Substitutions in a nanobody directed at a GCN5 family acetyltransferase

The target was a GCN5 family acetyltransferase from Vibrionaceae: MEISIINLNESHARSISKLISPLVEKYIFPTIDISMRHILLDSMSTENIEKYLASDYQYIGAFNEKSEIVGVAAIRGGTHLYHLFVRDDYQGNGLSRQLWQQIKYEVIDEKHPGRFTVNSSVNAESVYLKLGFQRMDGIRNRNGMVDIPMVLEPA

The starting nanobody, numbered sequentially along its chain, was: QVQLVESGGGSVQPGESLRLSCQASGRLSDFSRVAWYRQAPGKQRELVARIRGNAYTAYGDSAWGRFTISRDNTRNTVYLQMTSLNVEDTAVYYCNGRIGLITPPPTRPDYWGRGTQVTVSS

Modelled complex:
Amino acid sequence: MEISIINLNESHARSISKLISPLVEKYIFPTIDISMRHILLDSMSTENIEKYLASDYQYIGAFNEKSEIVGVAAIRGGTHLYHLFVRDDYQGNGLSRQLWQQIKYEVIDEKHPGRFTVNSSVNAESVYLKLGFQRMDGIRNRNGMVDIPMVLEPA
Amino acid sequence: QVQLVESGGGSVQPGESLRLSCQASGRLSDFSRVAWYRQAPGKQRELVARIRGNAYTAYGDSAWGRFTISRDNTRNTVYLQMTSLNVEDTAVYYCNGRIGLITPPPTRPDYWGRGTQVTVSS
């Protein structure tokens, strides 16, 4: 199965939102308070992703042979891994690692501080541990929005 | 074939401003990084400014605080606004574009313009 990975722009915002929204519902909603679910989904709306794409965020996407988006990674300001999502039928084959490695490699240059961060959902922590991230202070709960801030220090 | 073409260079007096333009023949949005470099006679080429995506900018030490890089995908152009120019800014300014990470990797990830001369003199 051949996968193409490319940089994304504002024309992909709807495709990005349609990919990540059901994954957030399936995997992240069970780990946060019900009152926070609409806030989280709204942050992933087409309109908000358009705003991120117009700012200091960078997105890459993985596409299958049918030109369907099957994975996405996003980084803010070159240092904060904001999104890392893979469609269910493409999980378990290293695509998350490939997306992370490619977006990391793209943003590293002579001006990069060498440090990365992510706010992991409870369910995704093992993925980020395998990518080399470590917990900063443990599980964080901000009015029912539950995550795990993590850091990847320079080697 | 993608080409990058610089314009806006010229001769100015110290303290004046110039805006350089780098126009892409293909889609500028295909570049994950666009940068301005400069090279003065007898010196090494140095980074002036770069932009990643639409707004993630960084500047070389000599440009910080005086120059601004920006990107307009609808005009297919990256700008370098230079202010408070001094004689040390005299150089040929080059636009550099890098195609983002793609699988399979591109055969030619880097593109360079031919440069535009900026001369600052009394």

All structures and effects on binding described here came from computational prediction, not from laboratory measurement.

The first design carried S32R/Y56D/T103S. In the starting nanobody, which served as the template, Ser32 of CDR1 hydrogen-bonded to target Glu106, Tyr56 of CDR2 lay against target loop residues Asp56, Gly77 and Gly78, and Thr103 of CDR3 grazed target Ser4. The design came out behind in the prediction. It could not be placed reliably on the target, and no single substitution could be blamed.

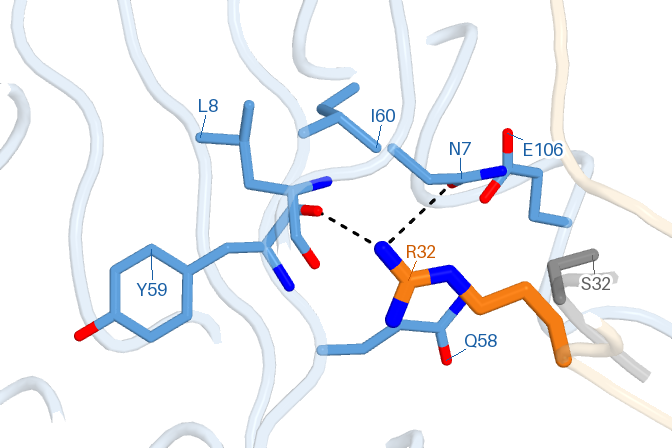
S32R is shown near target Asn7, Gln58 and Glu106, with the old side chain gray, the new one orange and target residues blue. Dashes in these pictures mark polar contacts in a single prediction; the discussion ignores those that don't recur across predictions.

A58I enlarged a CDR2 alanine that rested against target Lys111. It was predicted to impair binding. No dependable pose emerged, perhaps because a branched side chain did not fit where a methyl group had.

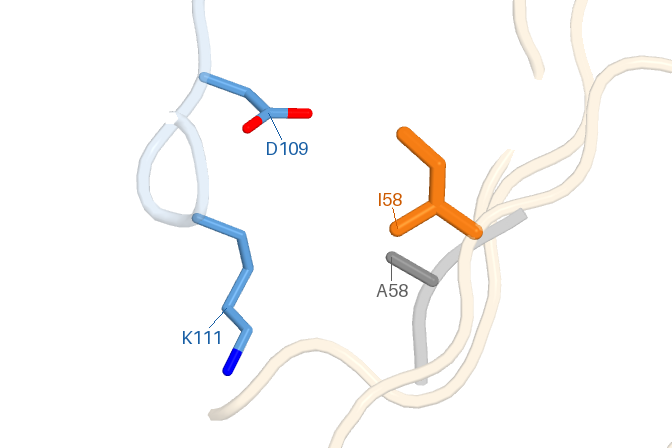
A58I is shown with target Asp109 and Lys111.

D110H replaced a CDR3 aspartate that had no lasting contact with the target. This design was a better predicted binder and became the template. His110 made no lasting contact either, so the contacts did not explain the gain.

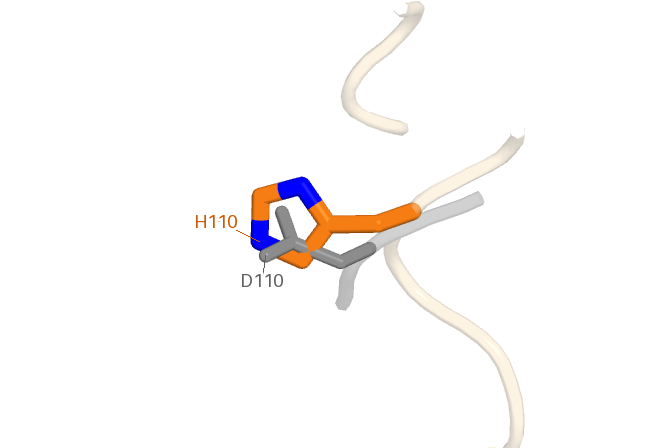
D110H is shown with no target residue near enough to draw.

T103I changed a binder threonine that only brushed Ser4 and Ile5 on a target strand. The design came out behind in the prediction. Its placement was uncertain, leaving no contacts to account for the loss.

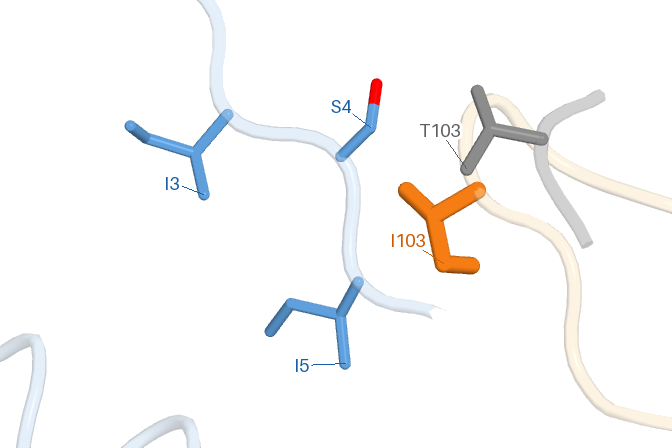
T103I is overlaid on the template's pose beside target Ile3, Ser4 and Ile5.

R50E/Y56K/L101Y altered the binder's Arg50, which formed a salt bridge with target Asp109, its loop-contacting Tyr56, and its Leu101, which touched target Ile6, Asn7, Ile60 and Glu106. The result was a far poorer predicted binder, with no reliable pose. Glutamate may have repelled Asp109, but the loss of one aromatic ring or the addition of another could also have mattered.

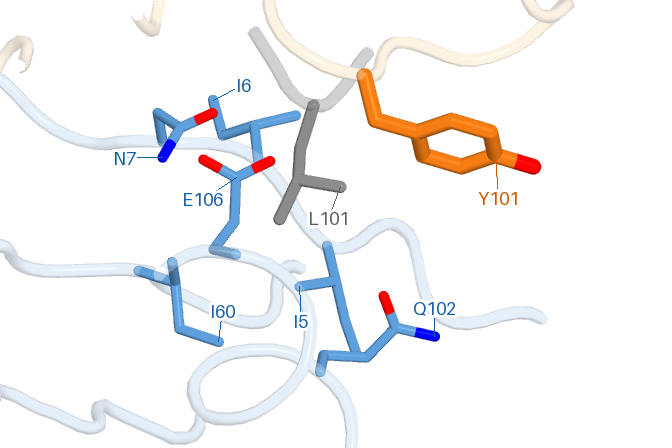
L101Y is overlaid on the template's pose among target Ile6, Asn7, Ile60 and Glu106.

A55S/Y56D/P106G replaced binder Ala55, which leaned on target Ser55, along with neighboring Tyr56 and CDR3 Pro106, which had no regular partner. The combination was predicted to impair binding severely, and no convincing complex formed. An aspartate facing target Asp56 was a plausible cause, though this design did not isolate it.

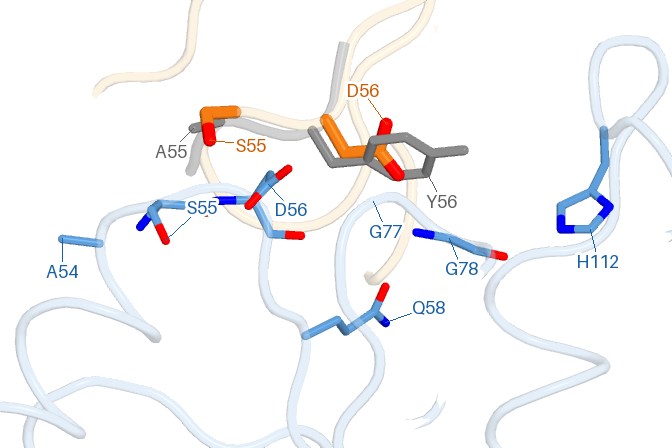
Y56D and A55S are shown with target Ser55, Asp56, Gly77 and Gly78.

N54G/R98K/L101I spanned CDR2 and CDR3. Binder Asn54 hydrogen-bonded to target Glu10 and the backbone of Leu53, binder Arg98 had no steady contact, and binder Leu101 sat among target Ile6, Asn7, Ile60 and Glu106. The design came out far ahead in the prediction and became the template, with D110H retained.

Lys98 now formed a salt bridge with Glu106 on a target helix, while Ile101 touched only target Ile6. Binder Gly54 and Ala55 made backbone-to-backbone hydrogen bonds with target Ser55, as Gly100 did with target Asn7. Binder Ser32 and Arg33 lost their links to target Glu106 and Glu110, respectively. Main-chain pairing and the new ion pair probably outweighed these losses, but the shares of the three substitutions could not be separated.

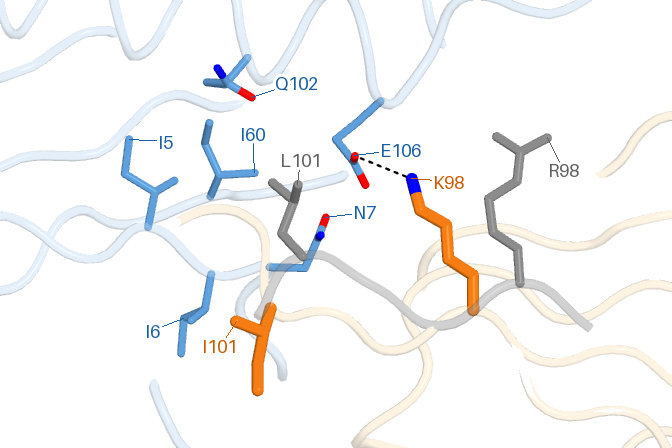
L101I and R98K are shown with target Ile6, Asn7 and Glu106.

I99L moved the branch point of a CDR3 side chain that had no persistent target contact. It gave a poorer predicted binder. Leu99 also stayed out of contact, and binder Arg52 gained a salt bridge to target Asp109, so the interface offered no clear explanation.

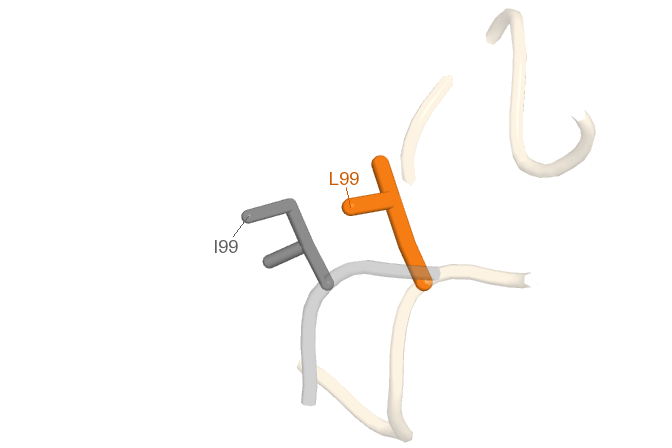
I99L is shown with no target residue within drawing range.

Y56D, now alone, removed the binder ring that covered target Asp56, Gly77 and Gly78, together with its hydrogen bond to the Gly77 backbone. It was predicted to impair binding greatly. The new aspartate still touched target Asp56 and Gly77 but lacked that bond and the Gly78 contact, and binder Gly100 lost its backbone pairing with target Asn7. A flat ring probably suited the exposed backbone of two glycines better than a short acid placed beside a like charge.

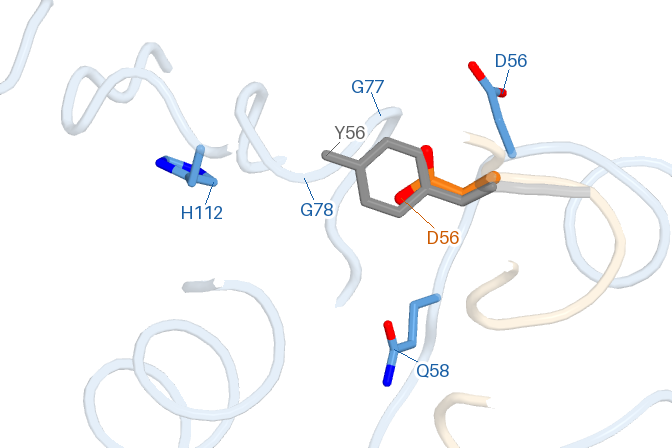
Y56D is shown with target Asp56, Gly77 and Gly78.

G100Y added a large side chain to the CDR3 glycine whose backbone paired with target Asn7. The design fell far behind in the prediction. Tyr100 reached target Ile6, Asn7, Ile60 and Glu106 and hydrogen-bonded to Gln102, but the backbone pairing vanished and binder Ile102 left target Ile6 and Ile60. The ring apparently won its contacts by displacing better ones.

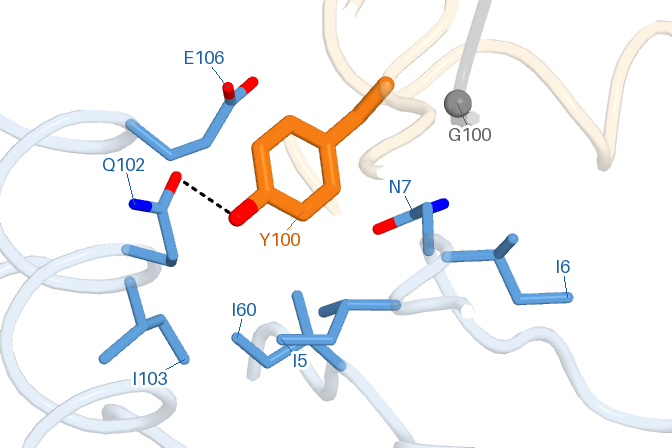
G100Y is shown among target Ile6, Asn7, Ile60, Gln102 and Glu106.

Y56G deleted the binder side chain lying over target Asp56, Gly77 and Gly78. This was a much poorer predicted binder, lacking a trustworthy pose. Because glycine added no charge, the result suggested that the tyrosine's own packing and hydrogen bond mattered, beyond any repulsion caused by aspartate.

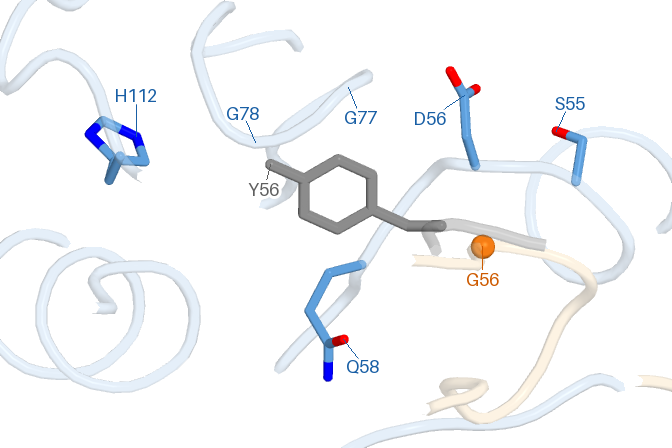
Y56G is shown beside target Asp56, Gly77 and Gly78.

R52S/G53S/I101T changed binder Arg52, which touched target Gln58 and hydrogen-bonded to the Glu106 backbone, binder Gly53, which skimmed the target around Ser55, and binder Ile101, which met target Ile6. Together they were predicted to impair binding sharply. The complex was too uncertain to interpret, although lost reach at 52, crowding at 53 and added polarity at 101 were all possible causes.

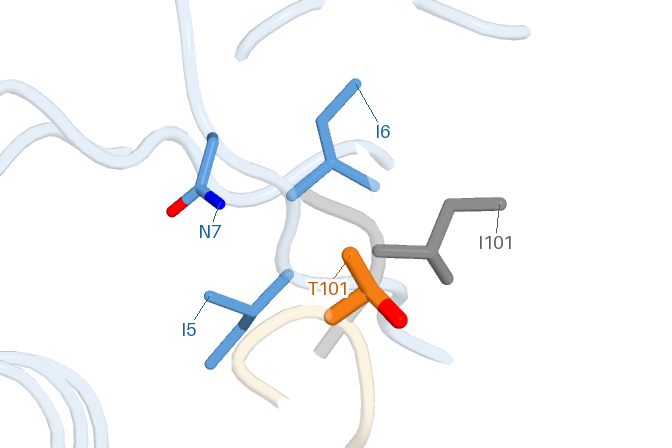
I101T is shown with target Ile5, Ile6 and Asn7.

R50I/G100N/T103N replaced the binder arginine paired with target Asp109 and the CDR3 residues whose backbones bonded to target Asn7 and Ile5. The design came out about level in the prediction, and the template was kept. Ile50 rested against Asp109, both asparagines preserved the backbone pairing, and Asn103 added a hydrogen bond to the backbone of target Ile3, while binder Tyr56 lost its bond to target Gly77. The Arg50 salt bridge thus seemed dispensable here, although gains and losses may have canceled.

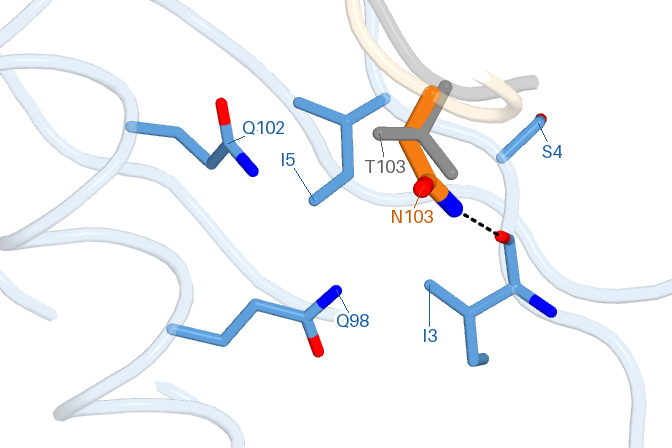
T103N is shown with target Ile3, Ile5 and Gln102.

K98L removed the binder charge that paired with target Glu106. The design came out far behind in the prediction. Leu98 found no stable partner, and a new salt bridge from binder Arg108 to Glu106 did not make up the loss. Since the original arginine had also made no steady contact, lysine probably offered both suitable charge and suitable geometry.

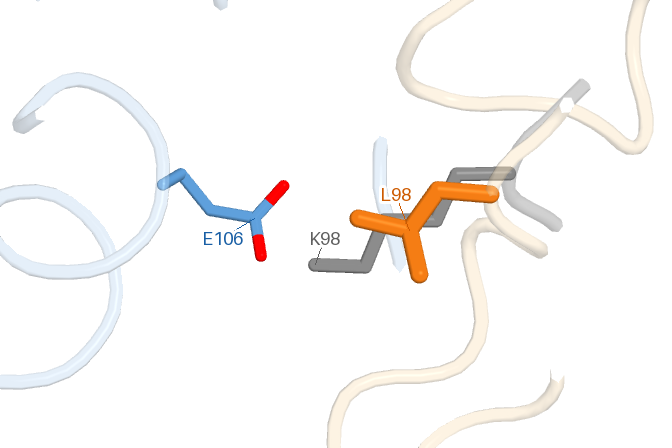
K98L is shown with target Glu106.

T103I was tried again on the current template, where binder Thr103 lay against target Ile5 and paired with its backbone. It was predicted to improve binding and was kept. Ile103 preserved both interactions and also reached target Gln102. The same substitution had come out behind when this residue barely met the target, so its larger nonpolar surface probably helped only once CDR3 was seated along the strand.

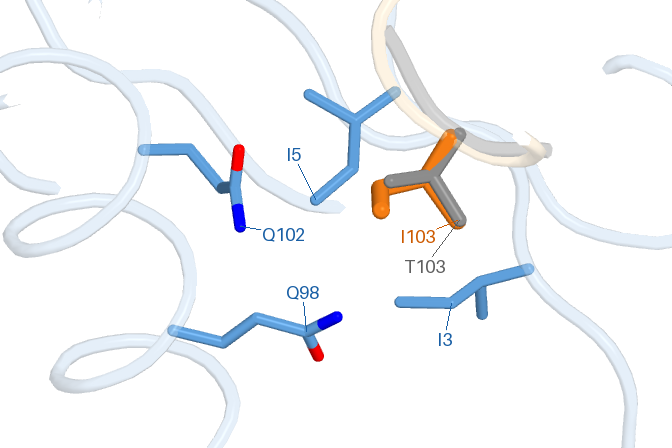
T103I is shown with target Ile3, Ile5, Gln98 and Gln102.

The best design overall, N54G/R98K/L101I/T103I/D110H, was a far better predicted binder than the start, although its interface was modeled with only moderate confidence. Its sequence was: QVQLVESGGGSVQPGESLRLSCQASGRLSDFSRVAWYRQAPGKQRELVARIRGGAYTAYGDSAWGRFTISRDNTRNTVYLQMTSLNVEDTAVYYCNGKIGIIIPPPTRPHYWGRGTQVTVSS

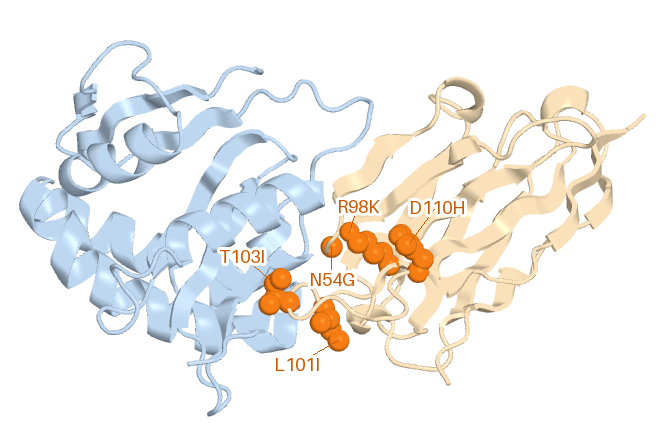
The final complex is shown with the target pale blue, the binder pale orange and the side chains that differ from the start as orange spheres.

For this target, the predictions favored a CDR3 that paired its backbone with the target strand at Ile5 and Asn7. Glycine suited binder position 100, with asparagine tolerated in one combination, and isoleucines at 101 to 103 covered target Ile5, Ile6, Ile60 and Gln102. They also favored lysine at binder position 98 opposite target Glu106, and tyrosine at 56 over target Gly77 and Gly78. Small residues at binder positions 54 and 55 bonded to the target backbone, framework Asp61 paired with target Lys111, and binder His110 helped for no evident reason. The predictions disfavored removing the ring at 56 or the charge at 98, placing isoleucine at 58 or leucine at 99, and adding bulk at 100 that bought side-chain contacts at the cost of backbone pairing.